# Residue-by-residue redesign of a minibinder against a DUF4145 domain-containing protein

The target is a DUF4145 domain-containing protein from Alphaproteobacteria.

Target sequence: MARSKPENIYTTGADFARMFGRMEHALKRSGYLKADRKDAQADWAAYAKSLGAPFFDMVVANGIAKTLIGEPPRKLLADGLEWGPEHPAPLKNVAELIIEGVCRVRNSLIHGEKFVATGQWERDGQLVRDAFAVLIAAAEFAGPIKESNRPSQENARTKV

Starting binder, the first baseline: VSEEEEEAQFLQYSKLFLKVLERRKGPDSEEARELARAIREAERGGRPDFERLAEVMHEGIESL

Co-folded model of the target and the binder:
């Protein structure tokens, strides 16, 4: 009779948030900064571009984030009073995976908005697990930009 | 959705994190060795071994 310490031990919101923060810090230090903000803010879109299509293809091929890709989180529209489509289209590329997937899950988690509004706790938990897996996979795939200290091994590097 | 799928997914990204941890702390680090052991035990065990793996993953992330 297995029983998780929280309702689901595989939903690691705190660990996801911590990993996200560490990667965000590394992106800022590596120069992935949004140009039009007063505070230094990580440019996750630029990071997604640097990972490129090979990363998205690897995530799909290994089945890393099936729910996040196939059933991505709904947006809260800019006026704050409406939700986007209840069933948003599947994510199609690395930019959408990072921005419309991982970053949206993180924002919703720290603001507590869409998970409560949907009432679908099992799917929301799977979205968090998938987003965490994508973060870990990204860190392993290319690492935060400073992984170039590995001796003599050539890394596949996508510049755009 | 099934618990078996969640376990498989958790194992999958735990193994990826092990590679990250080995790069950051060294493959001989206590953190990397403990995670590698927890992964092997979870592969052979049931829910209590997955609960231990979750604790070790948390500690590994904290160590970064």
């Amino acid at each position: 009779m297995a029983r998780s310490k929280p309702e689901n031990i595989y939903t690691t919101g705190a660990d996801f948030a911590r990993m996200f923060g560490r990667m965000e810090h590394a992106l800022k230090r590596s120069g992935y900064l949004k140009a039009d903000r007063k505070d230094a803010q990580a440019d996750w879109a630029a990071y997604a571009k640097s990972l490129g299509a090979p990363f998205f293809d690897m995530v799909v091929a290994n089945g890393i984030a099936k729910t996040l890709i196939g059933e991505p989180p709904r947006k809260l529209l800019a006026d704050g009073l409406e939700w986007g489509p209840e069933h948003p289209a599947p994510l199609k590329n690395v930019a959408e995976l990072i921005i419309e997937g991982v970053c949206r899950v993180r924002n919703s988690l720290i603001h507590g908005e869409k998970f409560v509004a949907t009432g679908q706790w099992e799917r929301d938990g799977q979205l968090v697990r998938d987003a965490f897996a994508v973060l870990i996979a990204a860190a392993e795939f290319a690492g935060p930009i400073k992984e170039s200290n590995r001796p003599s091994q050539e890394n596949a590097r996508t510049k755009v | 959705v099934s618990e078996e799928e969640e376990e498989a997914q958790f194992l999958q990204y735990s193994k990826l994190f092990l590679k990250v941890l080995e790069r950051r702390k060294g493959p001989d680090s206590e953190e990397a060795r403990e995670l590698a052991r927890a992964i092997r035990e979870a592969e052979r065990g049931g829910r209590p071994d997955f609960e231990r793996l979750a604790e070790v993953m948390h500690e590994g992330i904290e160590s970064l």

The structures and binding effects described here are plausible, but all of them were computed and none was measured.

## Step 1: lysine 19 to isoleucine

With lysine 19 changed to isoleucine on the binder's helix 1, affinity was predicted to decrease relative to the baseline, which stayed in place. Lys19 had packed against the target's Glu140. For the isoleucine variant, the model did not settle on a reliable placement, so there were no new contacts to read. A likely reason is charge: lysine suits an acidic neighbor, while isoleucine offers it only a greasy surface.

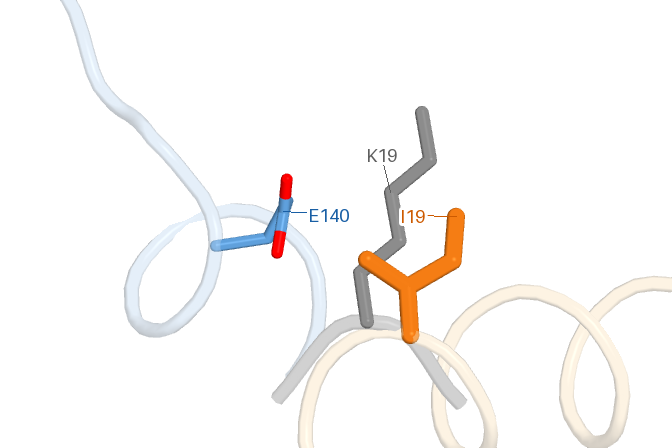
Close-up of lysine 19 to isoleucine, with the old side chain in gray, the new one in orange and the target's Glu140 in blue. These views use one predicted model apiece and draw its polar contacts as dashes; the text counts only contacts that most of the models share.

## Step 2: histidine 58 to arginine

As a result of changing histidine 58 to arginine, on helix 3, predicted affinity toward the target was neither gained nor lost, and the baseline was kept. His58 had hydrogen-bonded to the target's Asp15; Arg58 formed a salt bridge with the same residue. Nearby, the binder's Ala54 began to pack on the target's Ile9, while Phe50 let go of the target's Tyr10. Both side chains can pair with an acid, which probably explains why the exchange came out even.

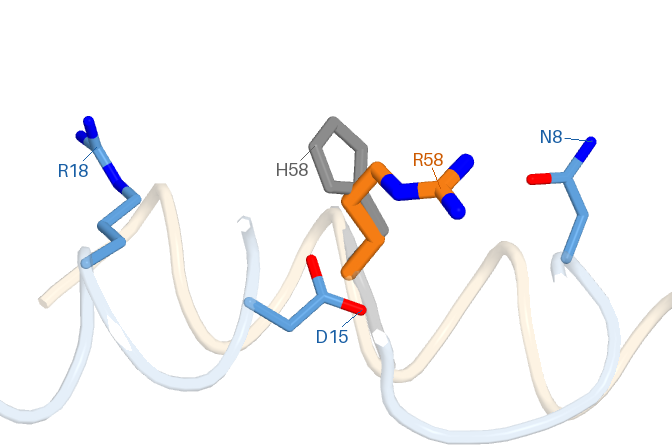
Close-up of histidine 58 to arginine, with the target's Asn8, Asp15 and Arg18.

## Step 3: glutamine 9 to leucine

Leucine in place of glutamine 9, on helix 1, was predicted to disfavor binding strongly, and the baseline was unchanged. Gln9 had made a hydrogen bond to the target's Gln126. The leucine variant gave no dependable pose, so its own contacts are unknown. Leucine's side chain cannot hydrogen-bond, so the loss of that polar partnership is the simplest inference.

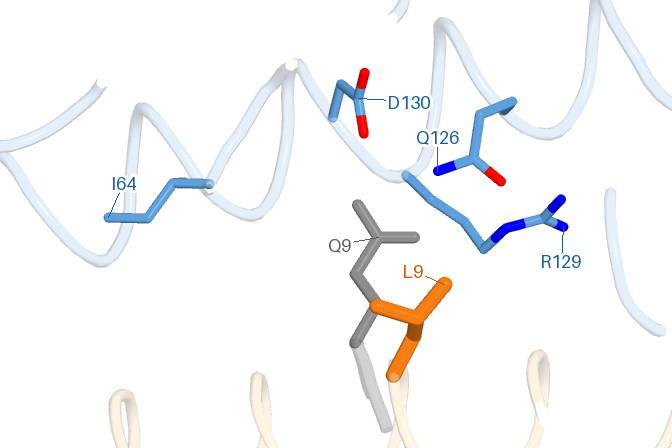
Close-up of glutamine 9 to leucine, with the target's Ile64, Gln126, Arg129 and Asp130.

## Step 4: phenylalanine 17 to tyrosine

With phenylalanine 17 changed to tyrosine on helix 1, affinity was predicted to decrease greatly relative to the baseline, which was retained. Phe17 had packed on the target's Ile136, a purely hydrophobic contact. The tyrosine variant could not be placed with confidence. Tyrosine keeps the aromatic ring but adds a polar hydroxyl, which may be poorly suited to such greasy surroundings.

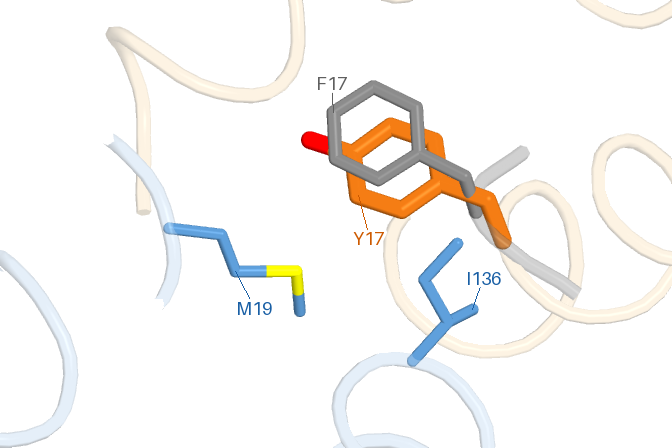
Close-up of phenylalanine 17 to tyrosine, with the target's Met19 and Ile136.

## Step 5: glutamate 6 to leucine

As a result of changing glutamate 6 to leucine, on helix 1, affinity toward the target was predicted to be gained, and this variant became the new baseline. Glu6 had been busy: it hydrogen-bonded to the target's Asn8, packed on Tyr10 and Arg129, and formed a salt bridge with Arg129. Leu6 kept only the packing on Arg129. Fewer contacts came with a better prediction, so the list alone does not explain the result; perhaps leucine's hydrophobic surface was worth more here than a charge that had to give up water.

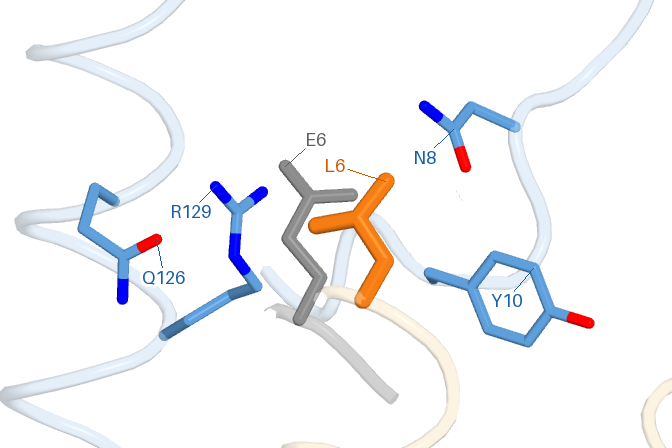
Close-up of glutamate 6 to leucine, with the target's Asn8, Tyr10, Gln126 and Arg129.

## Step 6: isoleucine 61 to glutamine

Glutamine in place of isoleucine 61, on helix 3, was predicted to disfavor binding strongly, so the leucine 6 design remained the baseline. Ile61 had packed on four target residues: Asp15, Arg18, Met19 and Phe132. No trustworthy pose emerged for the glutamine variant. Glutamine is similar in reach but polar, and it probably pays a cost beside hydrophobic Met19 and Phe132.

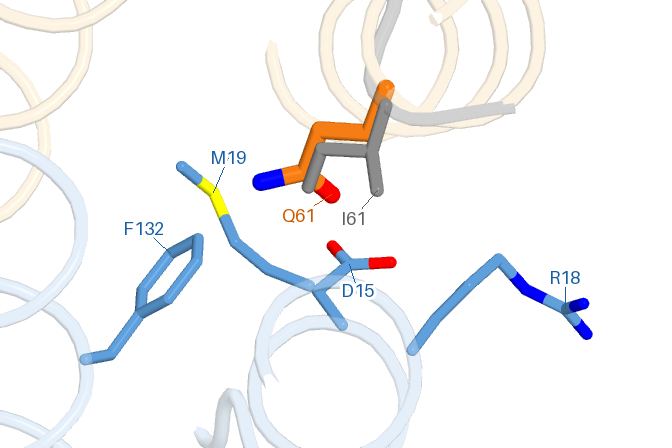
Close-up of isoleucine 61 to glutamine, the variant laid onto the earlier design's pose, with the target's Asp15, Arg18, Met19 and Phe132.

## Step 7: methionine 57 to threonine

With methionine 57 changed to threonine on helix 3, affinity was predicted to decrease greatly relative to the baseline, which did not change. Met57 had packed on the target's Phe132; Thr57 held no lasting contact with the target. The binder's Ile61 also lost its packing on the target's Met19. Threonine is shorter and more polar than methionine, so it likely left hydrophobic surface uncovered.

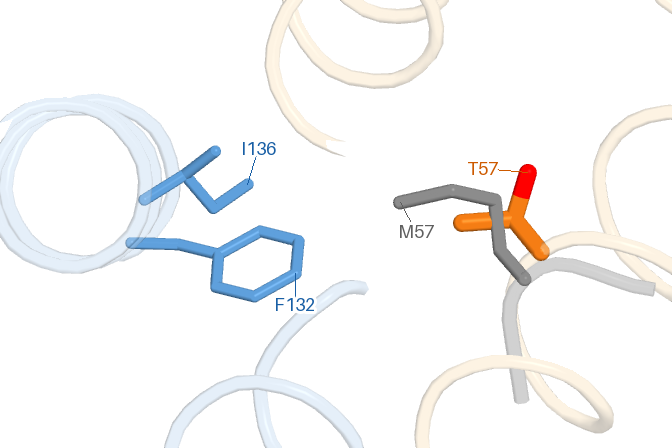
Close-up of methionine 57 to threonine, with the target's Phe132 and Ile136.

## Step 8: valine 20 to tryptophan

As a result of changing valine 20 to tryptophan, on helix 1, much affinity toward the target was predicted to be lost, and the baseline stood. Val20 had packed on the target's Ala139 and Glu140. The tryptophan variant had no reliable pose. Size is the natural suspect: tryptophan is far larger than valine, and the space beside Ala139 may not admit it.

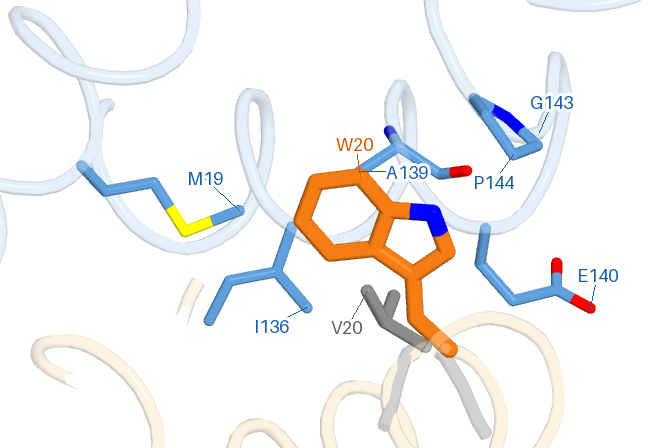
Close-up of valine 20 to tryptophan, the variant laid onto the earlier design's pose, with the target's Met19, Ile136, Ala139, Glu140, Gly143 and Pro144.

## Step 9: phenylalanine 17 to leucine

Leucine in place of phenylalanine 17, the helix 1 position already tried as tyrosine, was predicted to disfavor binding, and the baseline was kept. In this baseline Phe17 packed on the target's Met19 and Ile136. Leu17 kept only a glancing contact with Ile136. Leucine is hydrophobic but smaller and without a ring, so it probably filled the space less well.

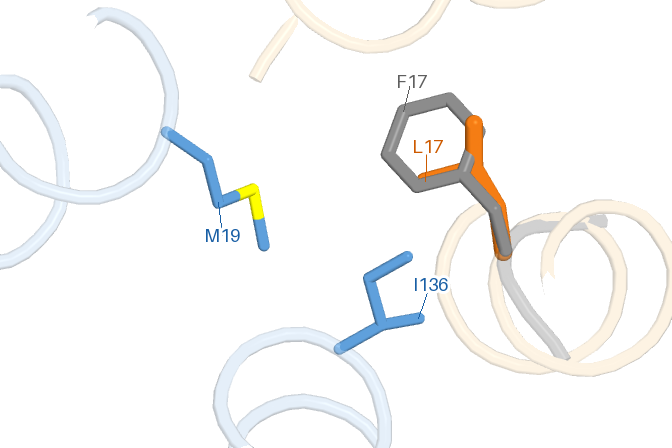
Close-up of phenylalanine 17 to leucine, with the target's Met19 and Ile136.

## Step 10: valine 20 to phenylalanine

With valine 20 changed to phenylalanine, affinity was predicted to decrease greatly relative to the baseline, which again stayed. Val20 had packed on the target's Ala139 and Glu140; Phe20 packed on Met19, Ala139 and Val160. Around it, the binder's Tyr13 gained a hydrogen bond to the target's Asp130, but Lys19 lost Glu140, Ile61 lost Met19, and the binder's Arg24 came close to the target's Arg22, a pairing of like charges. As with tryptophan, the larger side chain may simply have disturbed its surroundings.

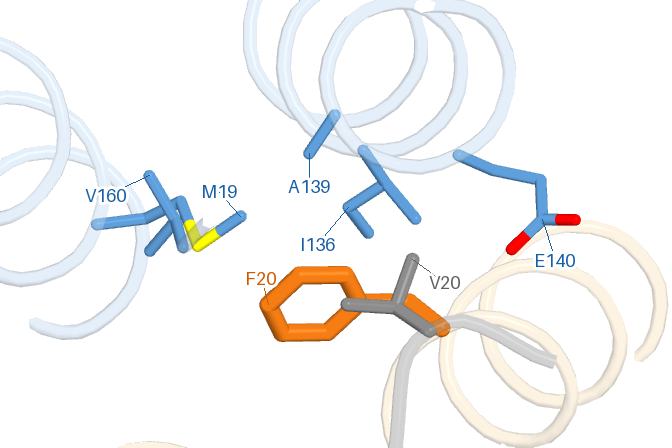
Close-up of valine 20 to phenylalanine, with the target's Met19, Ile136, Ala139, Glu140 and Val160.

## Step 11: arginine 24 to alanine

As a result of changing arginine 24 to alanine, on helix 1, affinity toward the target was predicted to be gained, and the variant, which also carried leucine 6, became the new baseline. Arg24 had packed on the target's Pro144, and Ala24 made no stable side-chain contact in its place. Elsewhere, the binder's Glu3 gained a hydrogen bond to the target's Tyr10, and His58 now packed on Asp15. Arginine's charge had no acidic partner among its listed contacts, so removing it may have cost little.

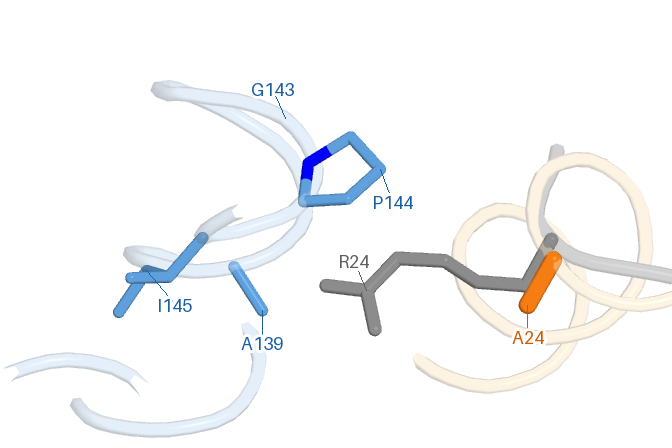
Close-up of arginine 24 to alanine, with the target's Ala139, Gly143, Pro144 and Ile145.

## Step 12: phenylalanine 50 to asparagine

Asparagine in place of phenylalanine 50, on helix 3, was predicted to disfavor binding strongly, and the baseline was unchanged. Phe50 had only grazed the target's Ile9 in this baseline, whereas Asn50 both packed on and hydrogen-bonded to Tyr10. The backbone of the binder's Glu62 also gained a hydrogen bond to the target's Arg22, while Glu3 lost its bond to Tyr10. These contacts do not account for so large a drop, though losing a big aromatic surface is a plausible part of it.

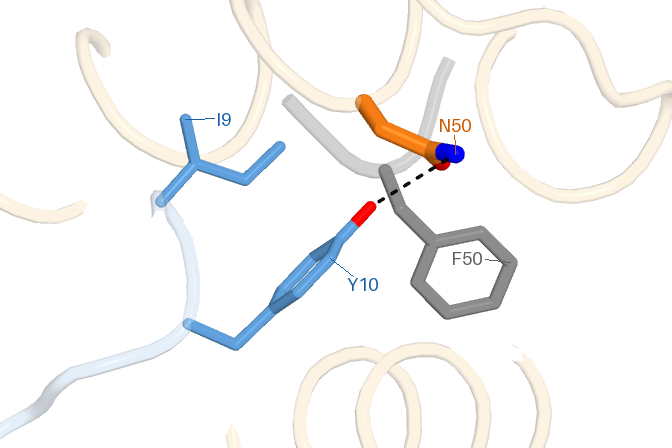
Close-up of phenylalanine 50 to asparagine, with the target's Ile9 and Tyr10.

## Step 13: glutamine 9 to methionine

With glutamine 9 changed to methionine, affinity was predicted to decrease greatly relative to the baseline, which was retained. Gln9 now hydrogen-bonded to both Gln126 and Arg129 of the target. Met9 packed on Arg129 but made neither hydrogen bond, and the binder's Glu3 lost its own to Tyr10. Methionine is close to glutamine in length, so the likely deficit is polarity, in line with the leucine result.

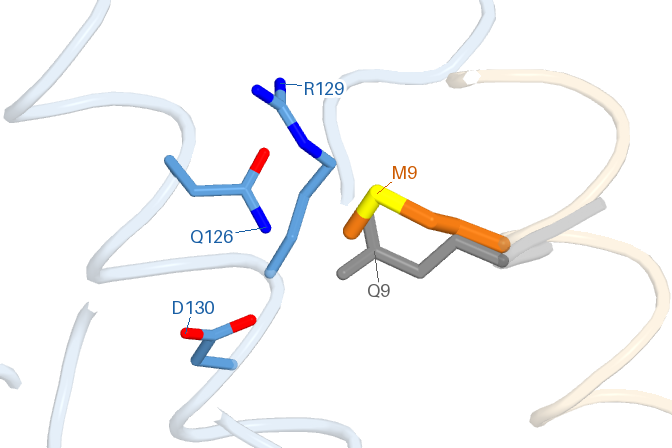
Close-up of glutamine 9 to methionine, with the target's Gln126, Arg129 and Asp130.

## Step 14: leucine 16 to tryptophan

As a result of changing leucine 16 to tryptophan, on helix 1, much affinity toward the target was predicted to be lost, and the baseline remained. Leu16 had packed on the target's Ala137. The model offered no firm placement for the tryptophan variant. The much bulkier side chain probably did not fit where leucine had.

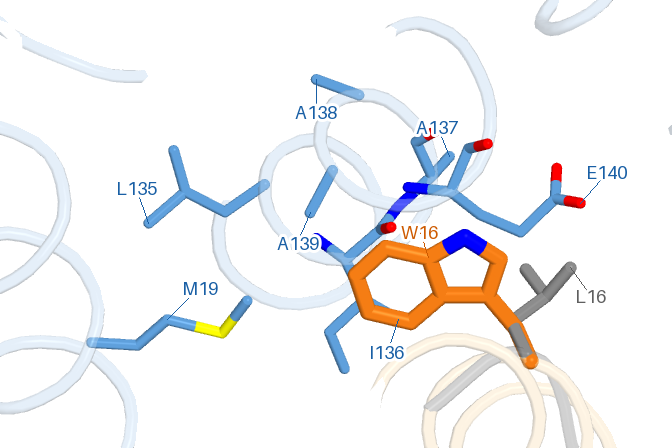
Close-up of leucine 16 to tryptophan, the variant laid onto the earlier design's pose, with the target's Met19, Leu135, Ile136, Ala137, Ala138, Ala139 and Glu140.

## Step 15: tyrosine 13 to arginine

Arginine in place of tyrosine 13, on helix 1, was predicted to favor binding strongly, and the variant became the new baseline, with leucine 6 and alanine 24 still present. Tyr13 had packed on the target's Phe132, Ala133 and Ile136. Arg13 kept all three contacts and added a hydrogen bond to the backbone of Tyr10. The binder's Leu64 gained packing on Met19, while Met57 lost Phe132. Arginine's long side chain can be greasy along its length and polar at its tip, which may be why it served both needs.

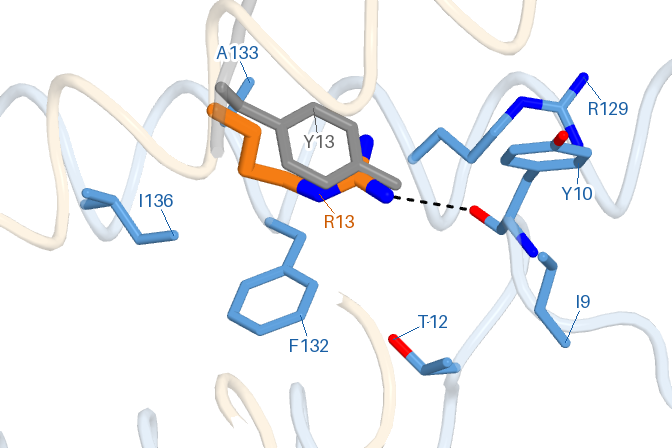
Close-up of tyrosine 13 to arginine, with the target's Ile9, Tyr10, Thr12, Arg129, Phe132, Ala133 and Ile136.

## Step 16: glutamate 3 to valine

With glutamate 3 changed to valine on helix 1, affinity was predicted to decrease relative to the baseline, which was kept. Glu3 had packed on and hydrogen-bonded to the target's Tyr10; Val3 held no steady contact. The binder's Arg23 gained packing on Pro144, but Leu64 lost both Met19 and Ile145. Valine is short and cannot hydrogen-bond through its side chain, so losing the link to Tyr10 is the likeliest cause.

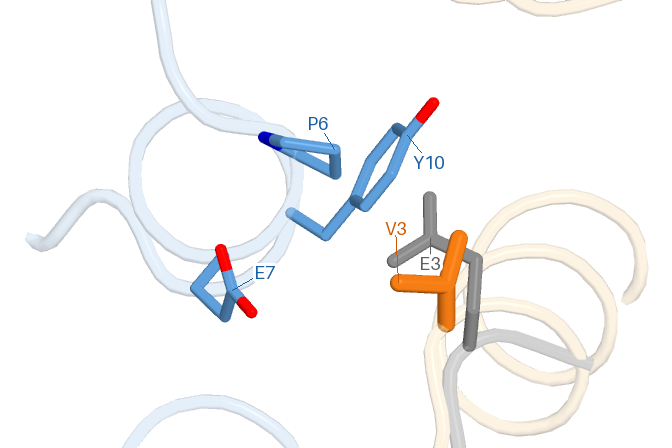
Close-up of glutamate 3 to valine, with the target's Pro6, Glu7 and Tyr10.

## Step 17: isoleucine 61 to valine

As a result of changing isoleucine 61 to valine, predicted affinity toward the target was neither gained nor lost, and the baseline was not replaced. Ile61 had packed on the target's Asp15, Arg18, Met19 and Phe132; Val61 kept all but Phe132. The binder's Leu64 again lost Met19 and Ile145. Valine is slightly smaller but equally hydrophobic, which probably preserved what mattered here.

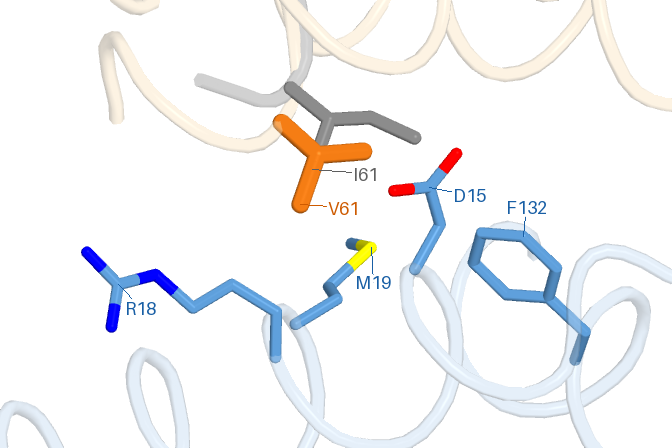
Close-up of isoleucine 61 to valine, with the target's Asp15, Arg18, Met19 and Phe132.

## The final design

The best design was the one from step 15, carrying leucine 6, alanine 24 and arginine 13. It was predicted to bind far better than the starting binder.

Final binder sequence: VSEEELEAQFLQRSKLFLKVLERAKGPDSEEARELARAIREAERGGRPDFERLAEVMHEGIESL

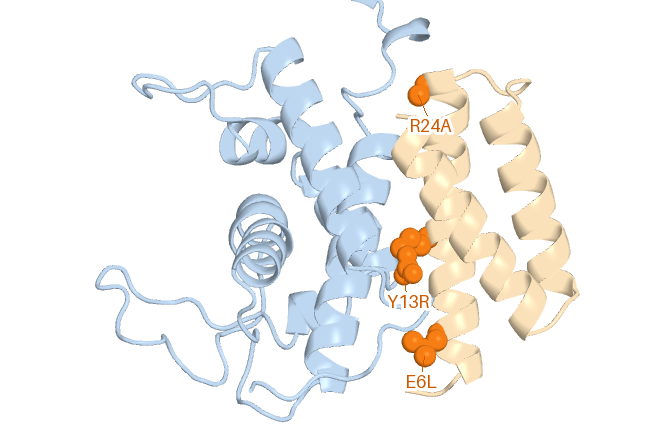
The whole final complex, with the target in pale blue, the binder in pale orange and the side chains that differ from the start as orange spheres.

## What this target wants from a binder

The predictions favor a binder whose helix 1 carries most of the interface and whose helix 3 supports it. Along helix 1, position 17 calls for phenylalanine against the target's Met19 and Ile136: neither a smaller hydrophobic residue nor an added hydroxyl was tolerated. Positions 16 and 20 face the target's alanines and favor the modest leucine and valine already there; the large aromatics tried did badly.

Polar groups earn their place where they have a partner. Position 9 favors glutamine, facing Gln126 and Arg129, over either hydrophobic substitute. Position 3 favors glutamate near Tyr10, and position 19 favors lysine near Glu140, each judged from a single replacement. At position 13, arginine combined packing with a hydrogen bond and gave the largest predicted gain. A charge is not always worth keeping, however: leucine was preferred at position 6 despite a lost salt bridge, and alanine at position 24.

On helix 3, position 61 wants a branched hydrophobic side chain, with isoleucine and valine about equal and glutamine poor. Position 58 accepts histidine or arginine opposite Asp15. Position 50 favors phenylalanine over asparagine, for reasons the contacts leave partly open. Position 57 favored methionine over threonine, but that was tested before arginine 13 arrived, after which Met57 no longer packed on Phe132, so its present importance is uncertain.

The broad lesson is to match size and polarity to each neighbor, and not to judge an edit by counting contacts.